Mutating a minibinder against TRM112-like protein

The starting design was a 68-residue helical minibinder, modelled lying across the multifunctional methyltransferase subunit TRM112-like protein. All structures and outcomes here were computed predictions, with nothing measured at the bench.

Target: MKLLTHNMLTSHVKGVTKGYPLLIKATEVKVSEVEFNPNFVSRMIPKLEWSALVQAADGLGHLQDLPAELVTDYENNEDFLRKVHRVLLEVEVLEGCLQCPESGREFPISRGVPNMLLNEDEA

Starting binder: QDRDILELFKEFIKKYKLSKSLKKIVEKFLNLYEEFEDDDDFYYFEEFNEEMVRIMRNLIKKIKKKIQ

The binder's second helix ran past target residues M8, T10 and H12 toward R43, M44 and K47. Its short third helix and the following loop sat by the target's F40, and its fourth helix stretched from the target's T5 to L117. Each step was built on, and compared with, the current lead, meaning the best design so far. Residues below belong to the binder unless assigned to the target.

The first step was L22I+L32E. L22 had rested on the target's H12, and L32 on its M8, M44 and K47. The pair rendered the binder far less sticky in the prediction, and no reliable pose emerged. Putting a carboxylate against methionines was the likelier problem, though L22I was never tested alone.

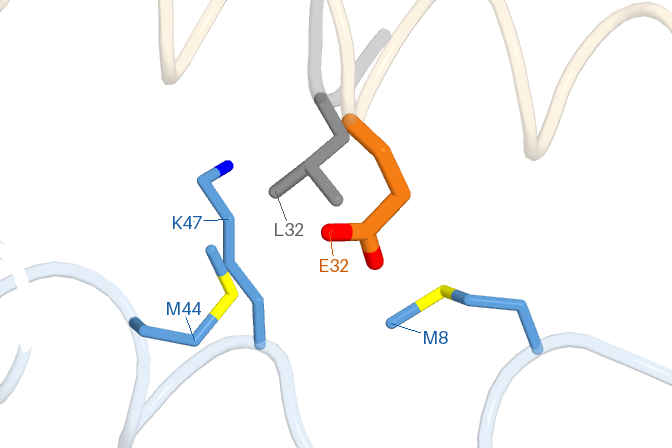
L32E overlaid on the earlier pose near target M8, M44 and K47, with the old side chain gray, the new one orange and target residues blue. Here and below, any dashes link polar atoms that lie close in one sampled model; the text follows the consensus of the predictions, so the two can differ.

Next came R54Y+K62I, where the arginine had touched the target's V113 and the lysine its L117. The modelled interaction benefited, and this variant became the current lead. Y54 and I62 kept the same partners, while K66 traded the target's E120 for a backbone hydrogen bond to its A123. Valine and leucine offer nothing to a charge, so greasier neighbors plausibly suited them, although the credit could not be split.

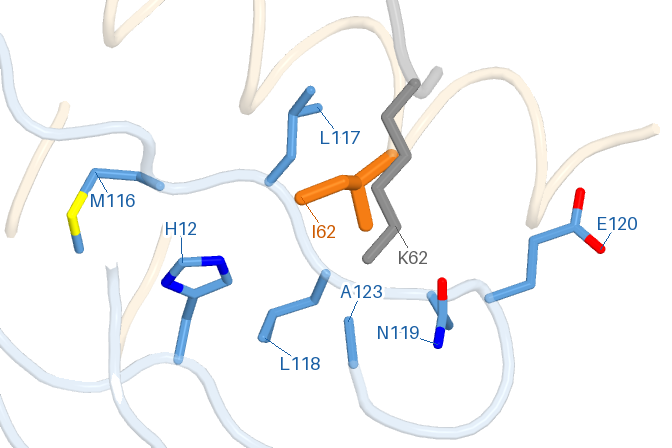
K62I beside target M116, L117 and L118.

N31Y+F36W changed an asparagine hydrogen-bonded to the target's K47 and a phenylalanine nestled against its F40, R43 and M44. With both in place, predicted binding was weaker than for the current lead. Y31 touched that lysine without the hydrogen bond, and W36 lost the target's R43, as did the backbone hydrogen bond from E35. The bulkier rings may have fitted this surface less well.

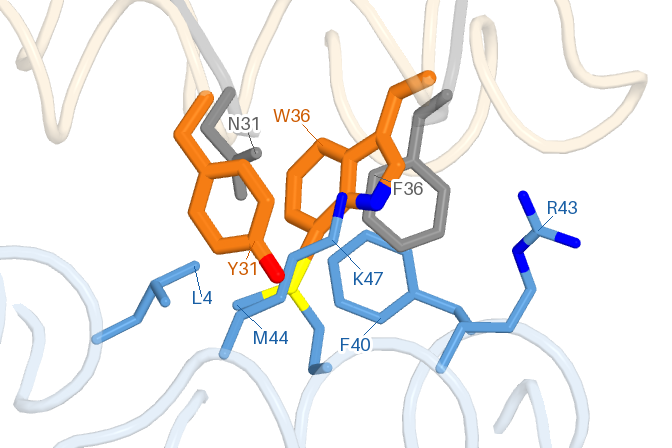
F36W and N31Y near target F40, R43, M44 and K47.

In E51G+Y54M, the glutamate had hydrogen-bonded to the target's T5 and touched its P114, while the tyrosine had leaned on its V113. The computed result was a setback. Both new residues only grazed the target's V113. Glycine removed a polar anchor and tends to destabilize helices, either of which could have contributed.

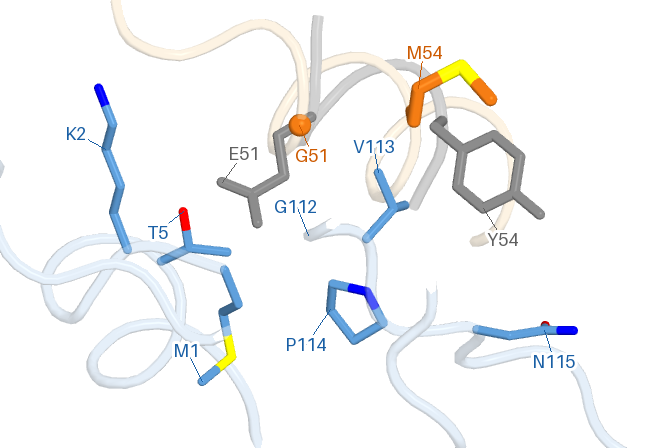
E51G and Y54M near target T5, V113 and P114.

E35W+D39F replaced two acids. E35 had formed salt bridges with the target's R43 and K47, and D39 with its R43. This made the binder much less sticky in the model, which found no convincing pose. Aromatic rings can stack against basic side chains, but here they apparently could not stand in for charge pairing.

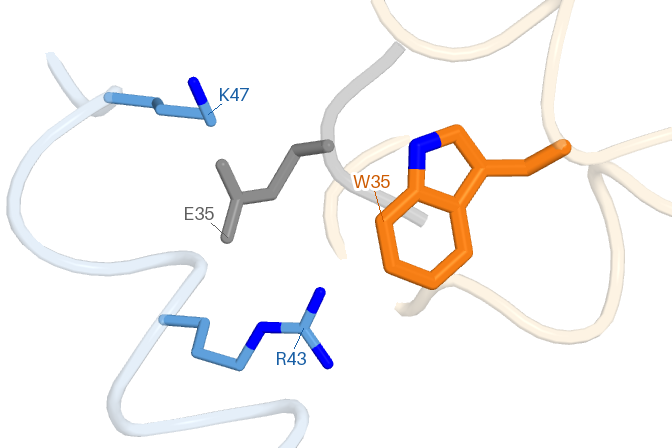
E35W overlaid on the earlier pose beside target R43 and K47.

E35L+D41P took away the same salt-bridging glutamate, along with an aspartate hydrogen-bonded to the target's N37. The predicted interaction suffered. L35 settled against the target's F40, R43 and M44, but F36 lost hold of the latter two, and P41 made no lasting contact. The added greasy contact seemingly did not repay the lost polar bonds, and proline may also have disturbed the short helix.

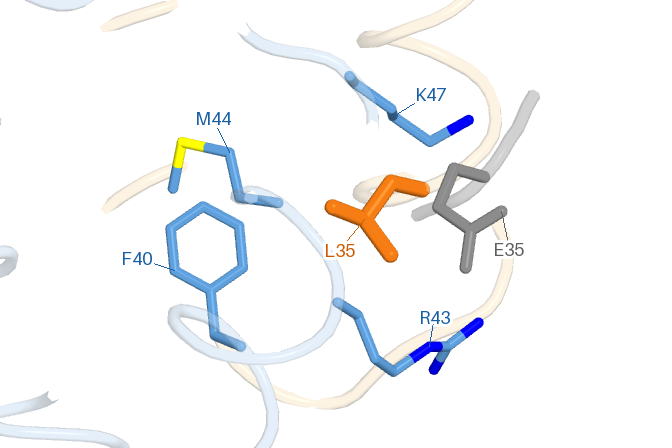
E35L among target F40, R43, M44 and K47.

F29L+L32K altered two residues lying on the target's M8, with L32 also reaching its M44. Binding was predicted to be far weaker than for the current lead, and the complex had no dependable pose. Both charges had now fared badly at position 32, suggesting a need for hydrophobic packing, though each came with another mutation.

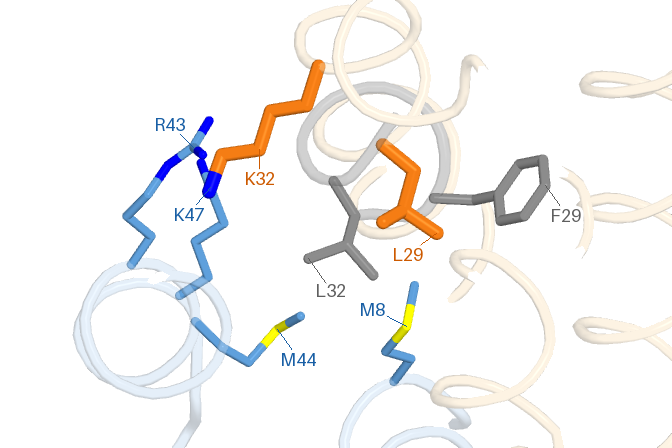
L32K and F29L overlaid on the earlier pose near target M8, R43, M44 and K47.

The following step was Y44S+I55S. Y44 had spread across the target's V34 to N37, F40, H85 and L89, with hydrogen bonds to the target backbone, and I55 had sat on its L9, P114 and M116. The prediction was a large setback, with no trustworthy pose. Serine was probably too small and polar to cover these separate patches.

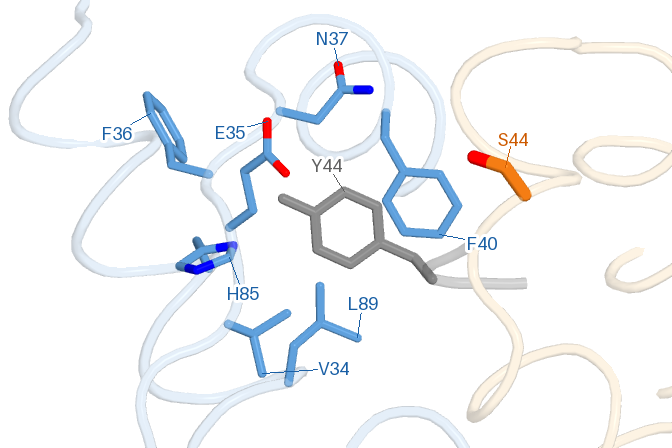
Y44S overlaid on the earlier pose near target V34 to N37, F40, H85 and L89.

N31Q+K66F changed the asparagine bonded to the target's K47 and the lysine bonded to the backbone of its A123. The modelled binder came out less sticky. Q31 only brushed that lysine, and F66 touched the alanine without a hydrogen bond. Losing these bonds was a plausible cause, and even glutamine's extra methylene seemed to spoil the geometry at position 31.

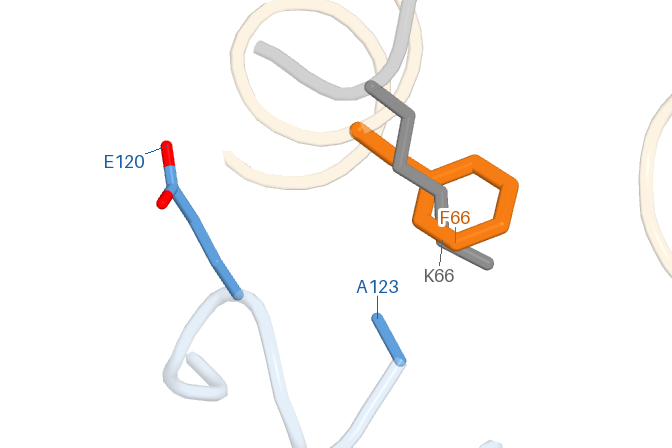
K66F near target E120 and A123.

Then came K28R+N58Q, where K28 had lain on the target's M8 and N58 on its L117. The predicted interaction benefited, making this the current lead. R28 kept the methionine contact, reached the target's E49, and hydrogen-bonded to its N7 and the backbone of its N7 and K47. Q58 made only glancing contacts, and Y44 lost part of its footprint. Arginine's forked head can bridge several acceptors, making it the likelier, though unproven, source of the gain.

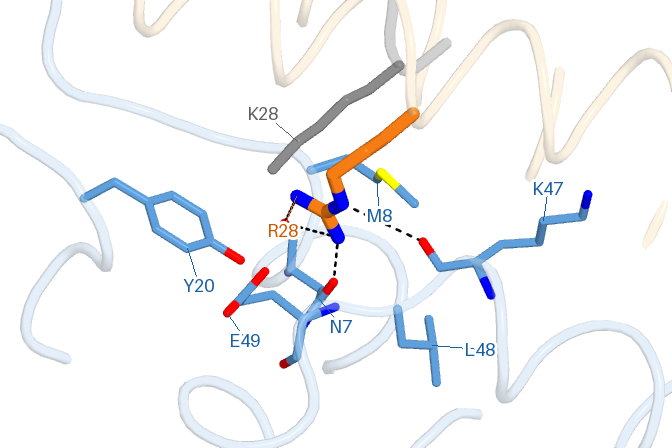
K28R among target N7, M8, Y20, K47 and E49.

In S21G+F45Y, the serine had skimmed the target's T10 and the phenylalanine had rested on its F40. Computed binding was stronger than for the current lead, so this variant took over. Y45 kept that contact, added the target's V34, N37 and L89, and hydrogen-bonded to the backbone of its E35 and N37, occupying much of the site Y44 once held. G21 still made little contact, but K24 and I25 gained the target's T10 and H12, respectively. Either the new hydroxyl or closer seating of the second helix could have helped.

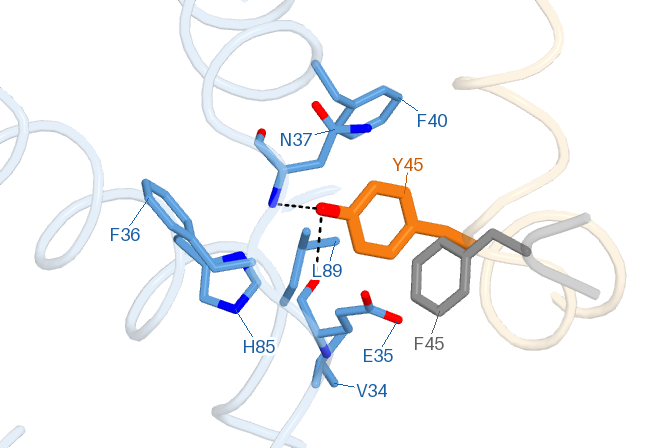
F45Y near target V34, E35, N37, F40 and L89, with the old binder overlaid on the new pose.

Y54F+I55R changed the tyrosine on the target's V113 and the isoleucine on its L9 and P114. The modelled outcome was a major setback. F54 kept its partner, whereas R55 lost the target's L9 and lay on its T5 and P114, and E51 lost its hold on the target's M1 and K2. Taken with the earlier serine variant, this suggested that position 55 needed a nonpolar side chain.

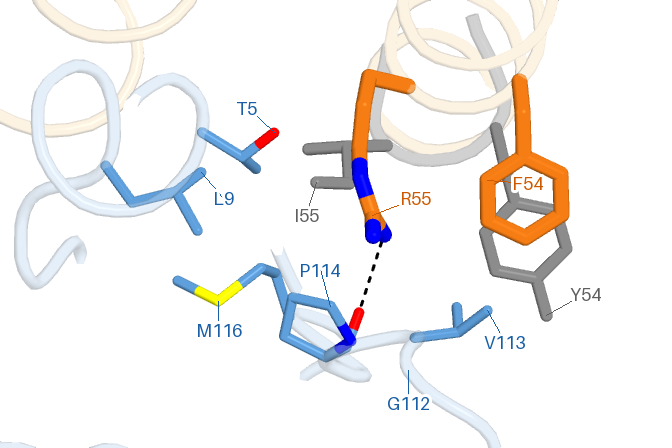
I55R and Y54F near target T5, L9, V113 and P114.

For Y44H+K66F, the tyrosine by then touched only the target's E35, and the lysine its A123. The pair left the binder less sticky in the prediction. H44 had no persistent contact, F66 stayed on the alanine, and Q58 slipped off the target's M116. Both variants carrying K66F had now lost ground, but these small contact changes did not settle which mutation mattered.

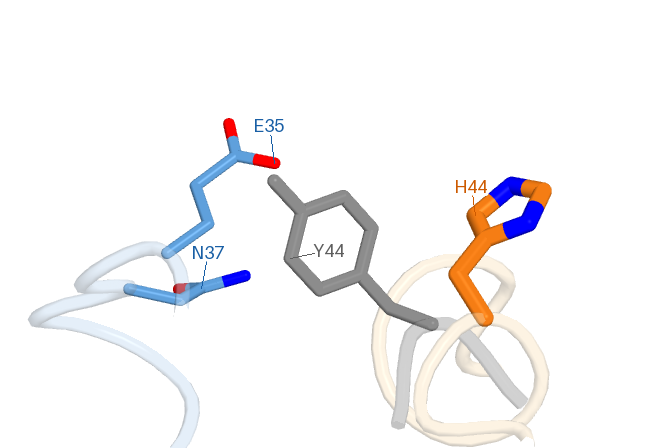
Y44H near target E35 and N37.

N31R+F36V revisited the asparagine bonded to the target's K47 and the phenylalanine against its F40, R43 and M44. The computed interaction suffered badly. R31 hardly met that lysine, which carries the same charge, and V36 reached only the target's F40. With tryptophan also faring poorly, phenylalanine looked the best size for this spot, although both tests changed N31 too.

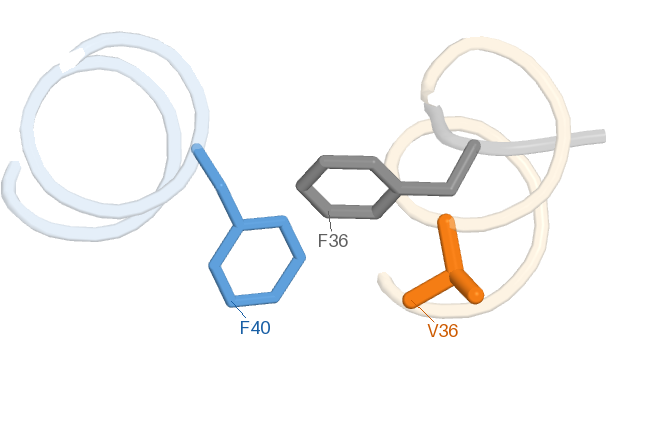
F36V beside target F40, with the old binder overlaid on the new pose.

F42Y+Y45I changed a phenylalanine on the target's F40 and the tyrosine bonded to the backbone of its E35 and N37. Predicted binding was about the same as for the current lead, which stayed in place. Y42 had no stable contact and I45 kept only the target's F40. The contacts did not explain why so much could be lost so cheaply, which cautioned against crediting the earlier gain to Y45's hydrogen bonds.

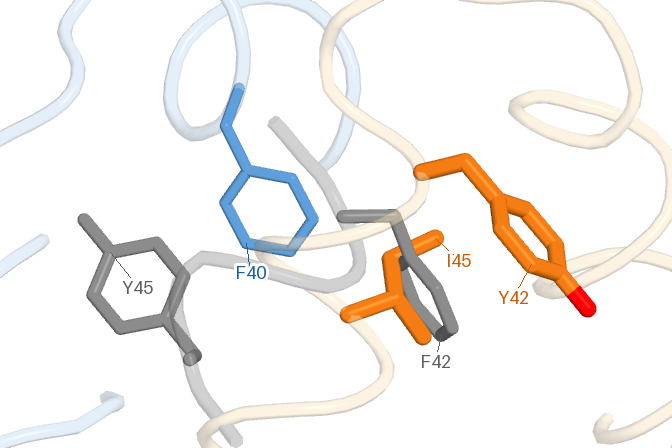
Y45I and F42Y near target F40, with the old binder overlaid on the new pose.

I25Y+K61V replaced an isoleucine against the target's L9, T10 and H12 and a lysine on its L117. The model gave a large setback. Both new residues kept those partners, and only K24's contact with the target's T10 disappeared. Crowding by tyrosine or valine's poor helix propensity might have mattered, but the contacts gave no clear explanation.

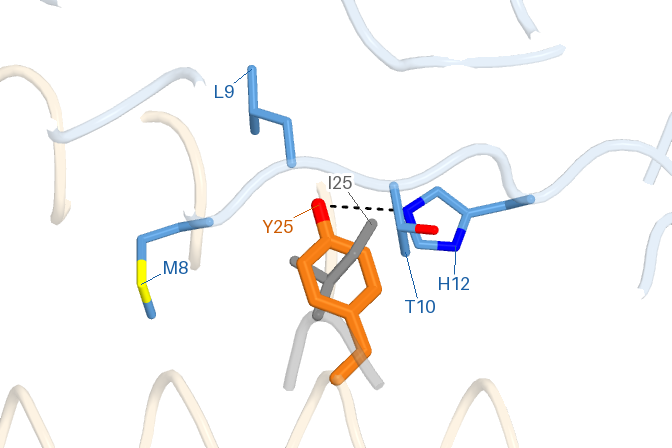
I25Y against target M8, L9, T10 and H12.

The best design overall carried S21G+K28R+F45Y+R54Y+N58Q+K62I. It had a confidently modelled interface and was predicted to bind far better than the start.

Final binder: QDRDILELFKEFIKKYKLSKGLKKIVERFLNLYEEFEDDDDFYYYEEFNEEMVYIMRQLIKIIKKKIQ

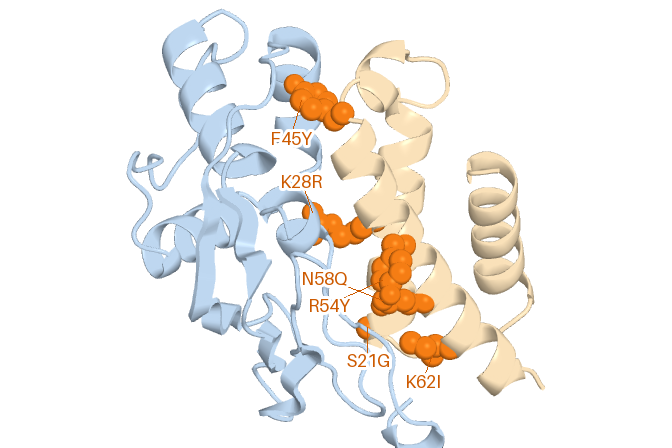
The final complex, with the target pale blue, the binder pale orange and side chains that differ from the start as orange spheres.

Because every step paired mutations, the preferences at single positions remained inferences. The predictions favored a hydrophobic core to the interface: F29, L32 and F36 over the target's M8, M44 and F40, I25 against its L9 to H12, and I55 on its L9 and P114. Farther along, they favored Y54 and I62 over charged residues beside the target's V113 and L117.

Around that core, they favored matched polar groups: acids at 35 and 39 facing the target's R43 and K47, N31 bonded to its K47, R28 reaching its N7 and nearby backbone, and E51 on its T5. Tyrosine was the best residue tried at 44, and lysine at 66, while position 45 appeared more forgiving. The predictions argued against charge at 32 or 55, serine at 44 or 55, resizing F36, enlarging I25 or N31, and trading salt bridges for greasy bulk.